The starting design is an 82-residue minibinder set against a bacterial ester cyclase. Every structure and binding outcome here is computed, and none is measured.

Target sequence: MDNKMIVQRLVDEVINGRQLDVLDELCTPALAPKLRLAFMQFLEAFGDWRQTVVELVAEADTVVARFRCEGTQTGDWLGLPATGRRMRIDEVYFFRIENGRIVRLWGLEDTWTRRRQLAGEDARLGELGSLS

Starting design: GFFRVTFPLGENQMVLFFYMDDKDDDDEEDKKIKKDAEKAADAAAKAAGEEAAKKILIDFLAKLEGGMSEKVVEIVKEFLSN

Predicted structure:
Amino acid sequence: MDNKMIVQRLVDEVINGRQLDVLDELCTPALAPKLRLAFMQFLEAFGDWRQTVVELVAEADTVVARFRCEGTQTGDWLGLPATGRRMRIDEVYFFRIENGRIVRLWGLEDTWTRRRQLAGEDARLGELGSLS
Amino acid sequence: GFFRVTFPLGENQMVLFFYMDDKDDDDEEDKKIKKDAEKAADAAAKAAGEEAAKKILIDFLAKLEGGMSEKVVEIVKEFLSN
Repeated sequence: MDNKMIVQRLVDEVINGRQLDVLDELCTPALAPKLRLAFMQFLEAFGDWRQTVVELVAEADTVVARFRCEGTQTGDWLGLPATGRRMRIDEVYFFRIENGRIVRLWGLEDTWTRRRQLAGEDARLGELGSLS
Repeated sequence: GFFRVTFPLGENQMVLFFYMDDKDDDDEEDKKIKKDAEKAADAAAKAAGEEAAKKILIDFLAKLEGGMSEKVVEIVKEFLSN
């Protein structure tokens, strides 16, 4: 399976398809449970979450992806009570892939814009420093 | 392991999220990456504006990846300009 396909399956099957057990196929045994926990918590707060791959570049052992993400906050998230508000935001992630499995990933998320969209104007007055 | 580092970029901010396989002798490498990211974020907080902070972030990413092609740099720059 080429490295781009591993990332595409992560988006299509795990994130959009909610098939979290597929992480055991795409990630190392040490990484998979960490991502499972993170995705479970996030997808519980945004039940209709969807990610679209906007750009996908494979270079050596790294895949770089730009995602367009959208969802409605239906559960509490990072100290913000559920508002029913919709968010749409891009993310950029770097995936290191060794022996056909993701061994690490790291990414850029604009949490400031995300909080503003979810909490409206009141987010600028209060909760920016409470993320940990 | 898992960790995150907040990068101030002028009046905006970005959060870097890291998910790493921690089953080998690279625990010291994870600590170094986190320390380097926090150092870069501190420098970005002290930078003379948003564009200087973005440059610090991009330079850090390039070091972390052992260089970045022009195409990858453009993806990151386009993202940061939103």

The binder's second strand pairs with a target strand, with backbone hydrogen bonds from binder V15, F17, Y19 and D21 to target E109, G107, L105 and V103, respectively. Its second helix covers target W106 and L108, and its third lies across target E55, V57, V64, V92 and F94. Each variant is compared with the parent sequence, meaning the best design so far.

What does I75->Y do in the binder's third helix?

Prediction: Affinity is far lower, so the parent sequence stays. Y75 keeps isoleucine's contact with target E55 and adds a hydrogen bond to it, but binder E65 loses its packing on target F94 and its bond to W106, and binder K71 leaves target V57. The bulky ring may disturb how the helices sit.

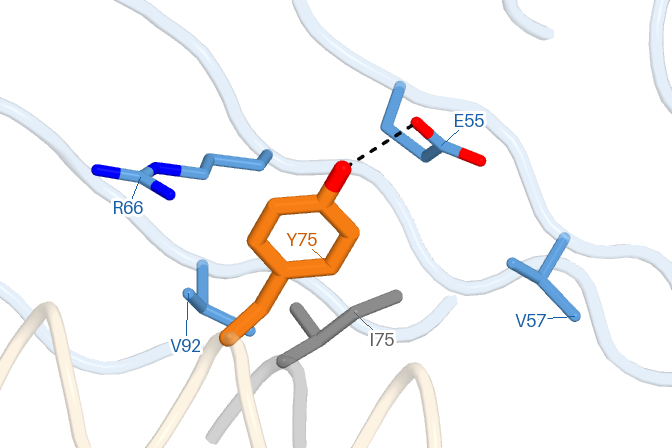
I75->Y beside target E55, V57, R66 and V92, with the old side chain gray, the new one orange and target residues blue. Dashes in these pictures mark polar contacts in a single prediction; the text follows the consensus of the predictions, so the two can differ.

How does E65->N fare in the second helix?

Prediction: The variant ranks about level and is not kept. The shorter asparagine still touches target F94 but gives up glutamate's hydrogen bonds to target T62 and W106. Those bonds appear dispensable, though small contact gains elsewhere may compensate.

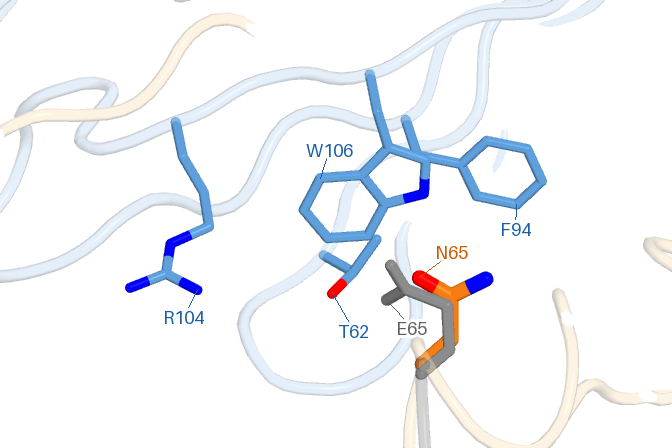
E65->N with target T62, F94, R104 and W106.

What happens with M20->Q in the pairing strand and L57->W in the second helix?

Prediction: The pair ranks lower and is dropped. Q20 rests on target R104 as methionine does, while W57 has no lasting contact in place of leucine's with target L108. Losing that nonpolar contact could be costly, but neither substitution is tested alone.

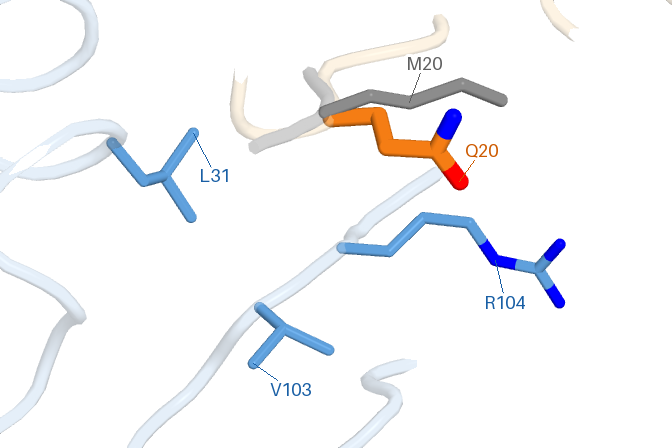
M20->Q with target L31, V103 and R104.

What about K71->F in the third helix?

Prediction: This substitution is predicted to be harmful and is left behind. Both side chains lie against target V57, and binder V72 gains a contact with target E59. The contacts do not explain the decline.

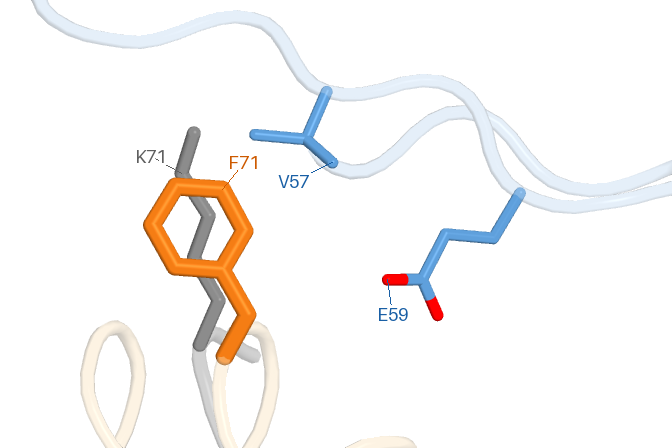
K71->F with target V57 and E59.

How does M20->Q fare alongside I75->A?

Prediction: The variant scores below the parent sequence, which stands. Q20 again meets target R104, but the small A75 only grazes target E55 and R66. Thinner packing is a plausible cause, although both pairs containing Q20 rank lower, so glutamine may contribute.

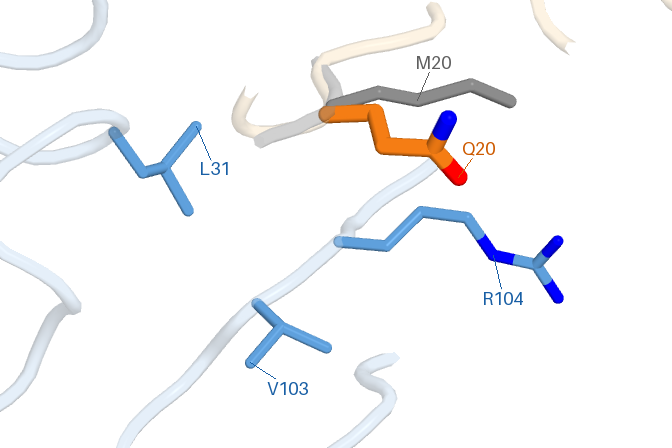
M20->Q with target L31, V103 and R104.

What does M20->F do?

Prediction: Affinity is higher, and this variant becomes the parent sequence. F20 keeps methionine's partner, target R104, with no other contact changing. A flat aromatic ring may lie better against arginine than a flexible chain does.

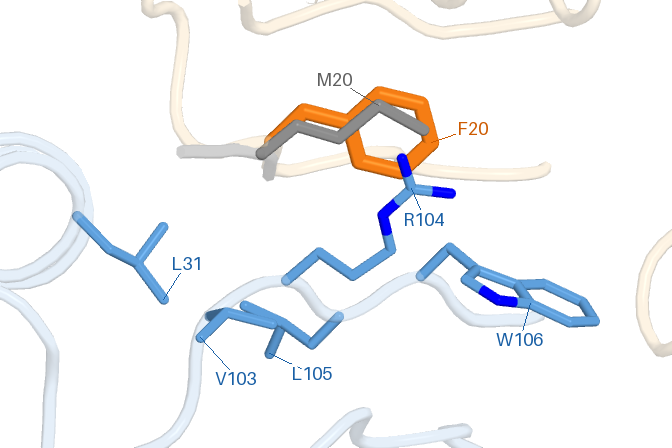
M20->F with target L31, R104, L105 and W106.

What follows from E65->L?

Prediction: It ranks lower and is not adopted. Leucine still touches target F94 and W106 but cannot make glutamate's side-chain hydrogen bonds, and binder M68 and V72 both lose target F94. Since asparagine also loses those bonds without a penalty, the disturbed packing or the loss of polarity is the likelier cause.

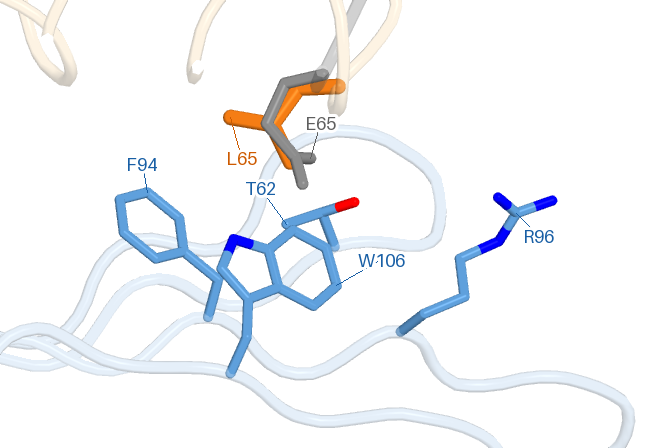
E65->L with target T62, F94, R96 and W106.

How does F18->T affect the design?

Prediction: The variant scores above the parent sequence and replaces it. F18 lies on target W106, whereas T18 forms a backbone hydrogen bond with target G107 and also bonds to E109. Binder L16 takes over V15's backbone bond to target E109, and binder F17 now meets target W106.

The strand has evidently slipped by one residue, which swaps the directions its side chains face. Binder F20 now sits among target K34, L35, A38 and L105, roughly where Y19 began. Threonine suits strands, but the benefit may come from this whole new alignment.

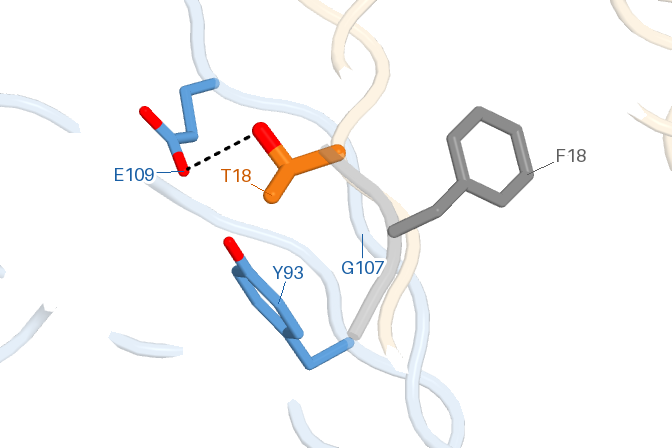
F18->T with target Y93, G107 and E109, the old binder laid onto the new pose.

What is the effect of F20->H?

Prediction: Affinity is much lower, and F20 stays. H20 loses the packing on target K34, L35, A38 and L105, along with the backbone bond to L105. It touches target R104 instead, a contact binder Y19 loses. The more polar ring probably suits this largely nonpolar pocket poorly, and the strand may slip back.

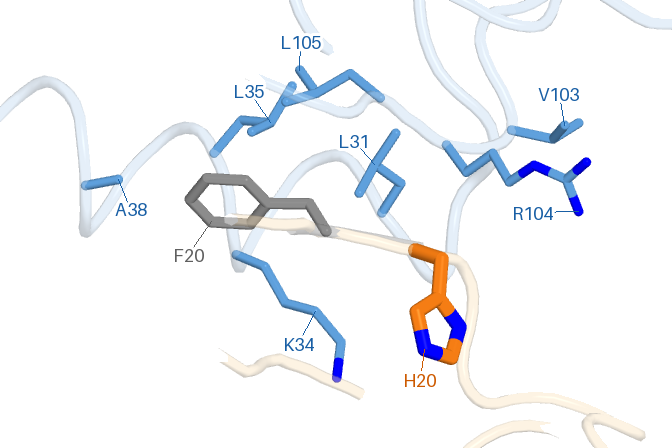
F20->H with target K34, L35, A38, R104 and L105.

What do M14->E and L16->E do together at the start of the strand?

Prediction: The pair ranks higher and is carried forward. M14 only brushes target E109 and D110, while E14 forms a salt bridge with target R115, a hydrogen bond to T111, and both packing and a backbone bond with W112. Binder E16 keeps the backbone bond to target E109 and touches T111, though it brings like charges together. The new polar contacts plausibly outweigh that repulsion and the loss of binder E65's salt bridge to target R104, but the credit cannot be divided between the substitutions.

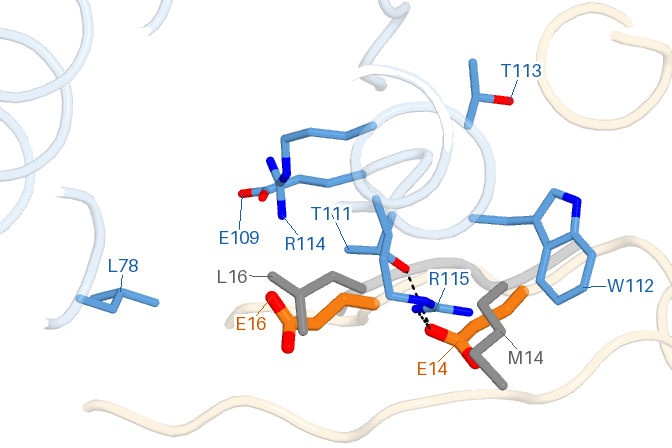
M14->E and L16->E with target E109, T111, W112 and R115.

What does E29->D do in the first helix?

Prediction: The rank is essentially unchanged, and E29 stays. Neither residue makes lasting contact with the target, and the charge is the same.

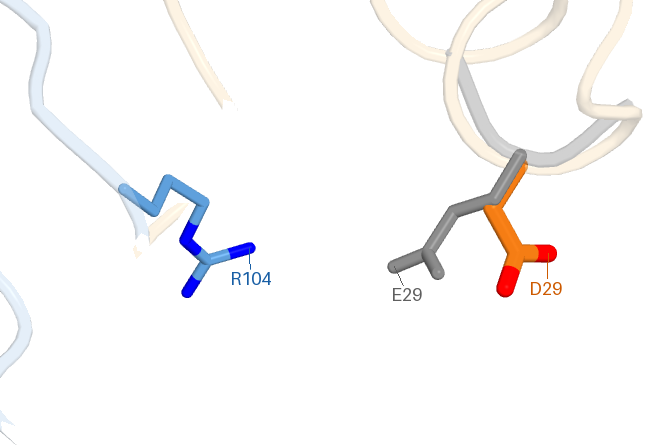
E29->D with target R104.

How does T18->I compare?

Prediction: The substitution is predicted to be harmless, but the parent sequence stands. Isoleucine keeps the backbone bond to target G107 and adds packing on E109. Both residues branch next to the backbone and favor strands, so threonine's hydroxyl seems unnecessary.

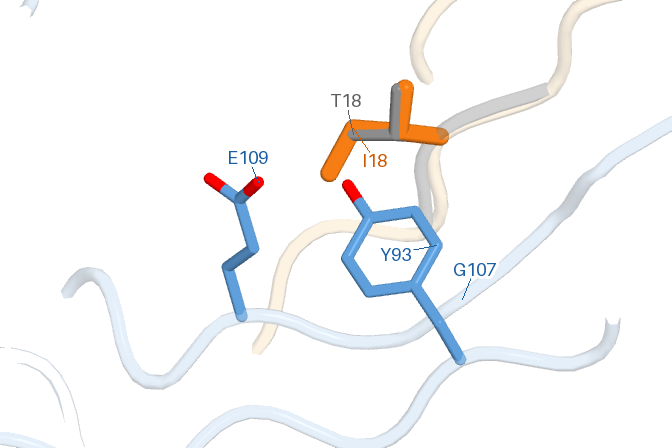
T18->I with target Y93, G107 and E109.

What about E11->V in the loop before the pairing strand?

Prediction: The variant scores alongside the parent sequence and is set aside. Either side chain merely skims target W112, so this position seems to contribute little.

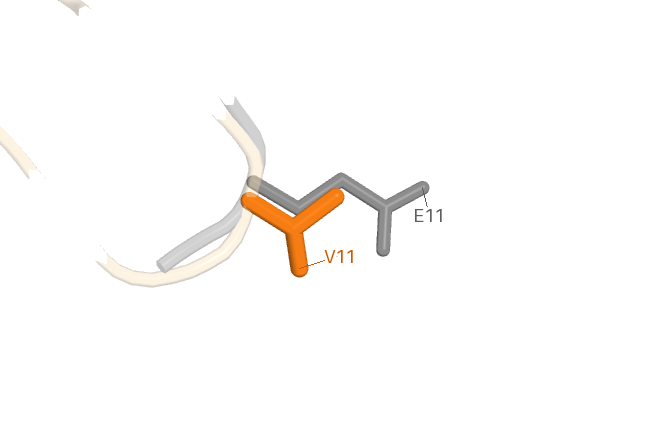
E11->V, with no target residue near enough to be drawn.

What does E65->N do in the current parent sequence?

Prediction: Affinity is about the same, and E65 remains. By now glutamate only rests on target W106. Asparagine keeps that contact and adds target F94, while binder I75 loses target V64 and binder N82 loses its bond to target D90. The negative charge appears optional.

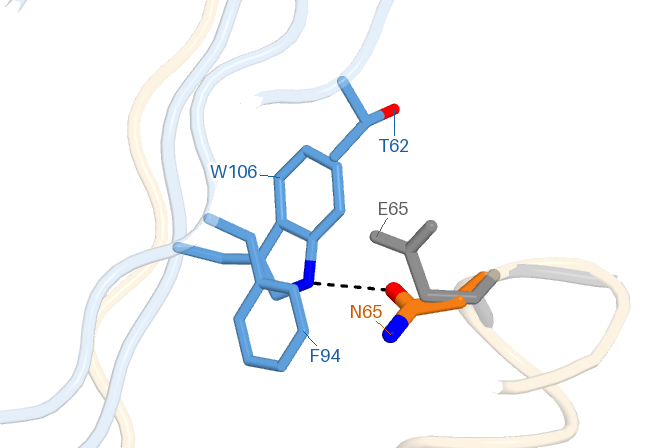
E65->N with target T62, F94 and W106.

How does Y19->W fare?

Prediction: It ranks about equally and is not kept. Both rings lie against target R104 and W106, and binder E65 regains its salt bridge to R104. A larger aromatic surface seems to add little here.

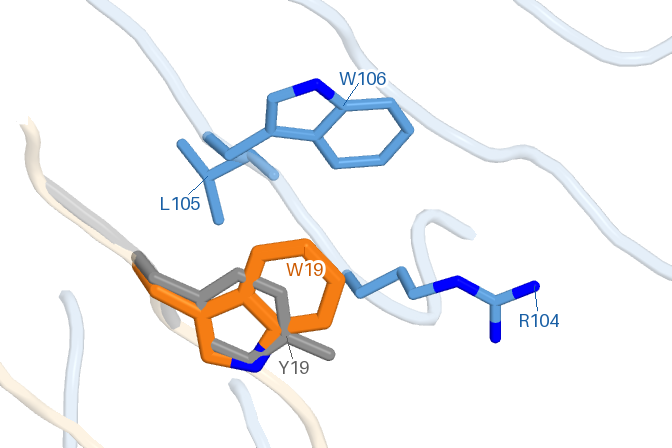
Y19->W with target R104, L105 and W106.

What happens with E65->S?

Prediction: Affinity hardly moves, so the parent sequence holds. Serine replaces glutamate's packing on target W106 with a hydrogen bond to it. Like asparagine, it suggests that this position accepts smaller polar side chains.

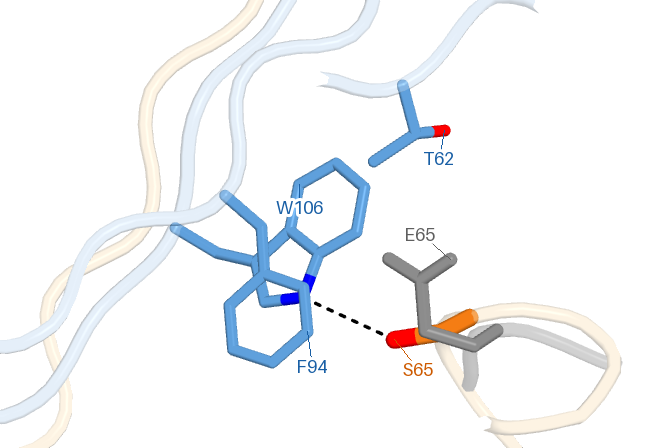
E65->S with target T62, F94 and W106.

What do V15->L in the strand and L64->R in the second helix do together?

Prediction: The pair scores level with the parent sequence and is not adopted. L15 settles on target D110, where valine has only glancing contacts nearby, and R64 lies on target W106 as leucine does. Binder E65 gains a salt bridge to target R104, but binder I75 loses target V64 and V92. Gains and losses may cancel.

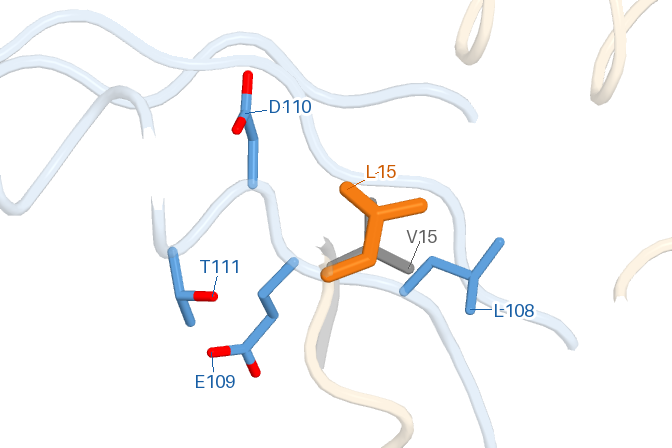
V15->L with target L108, E109, D110 and T111.

What is the effect of K23->S in the loop after the strand?

Prediction: The substitution is neutral, and K23 stays. Serine removes a positive charge near target R104 and keeps the backbone hydrogen bond to target K34. That repulsion is probably weak, since a flexible lysine can turn toward water.

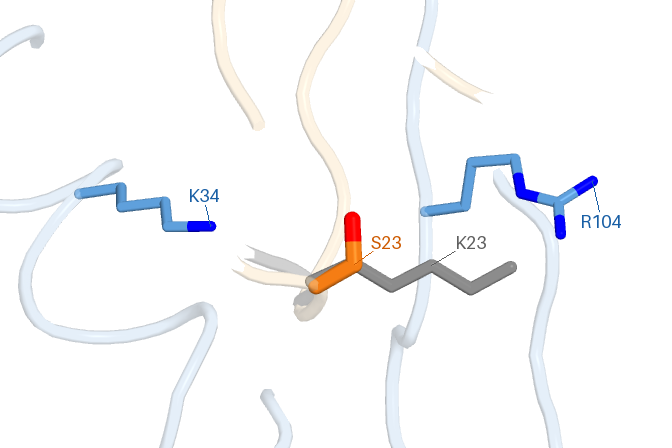
K23->S with target K34 and R104.

The best design overall carries M14->E, L16->E, F18->T and M20->F. It ranks far higher than the starting design, and its interface is predicted with confidence.

Final sequence: GFFRVTFPLGENQEVEFTYFDDKDDDDEEDKKIKKDAEKAADAAAKAAGEEAAKKILIDFLAKLEGGMSEKVVEIVKEFLSN

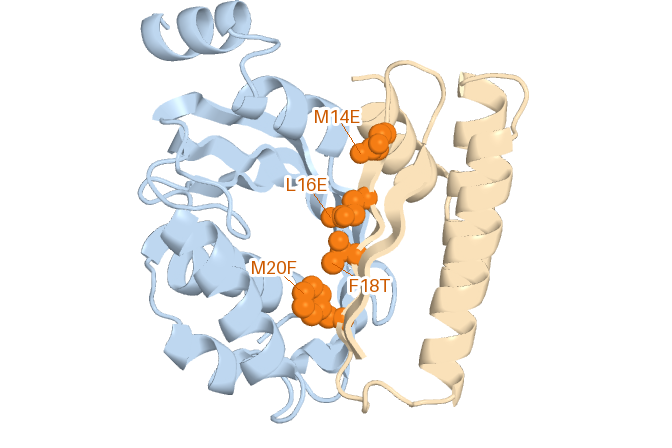
The final complex, with the target pale blue, the binder pale orange and side chains that differ from the start as orange spheres.

For this target, the predictions favor a paired strand in which binder positions 16, 18, 20 and 22 make backbone bonds to target E109, G107, L105 and V103. They favor phenylalanine at 20, in the pocket by target L35 and A38, and threonine or isoleucine at 18. Either tyrosine or tryptophan serves at 19, over target R104 and W106. Glutamates at 14 and 16 are favored as a pair, with E14 reaching target R115.

In the helices, the modelled interface relies on nonpolar cover: binder L57 and L61 on target L108, V72 and V76 on target F94, and I75 and F79 around target V92. Binder position 65 accepts glutamate, asparagine or serine, and positions 11, 23 and 29 tolerate the substitutions tried. The predictions disfavor histidine at 20 and tyrosine at 75 most strongly, then phenylalanine at 71 and leucine at 65. Glutamine at 20 is also disfavored when paired with tryptophan at 57 or alanine at 75.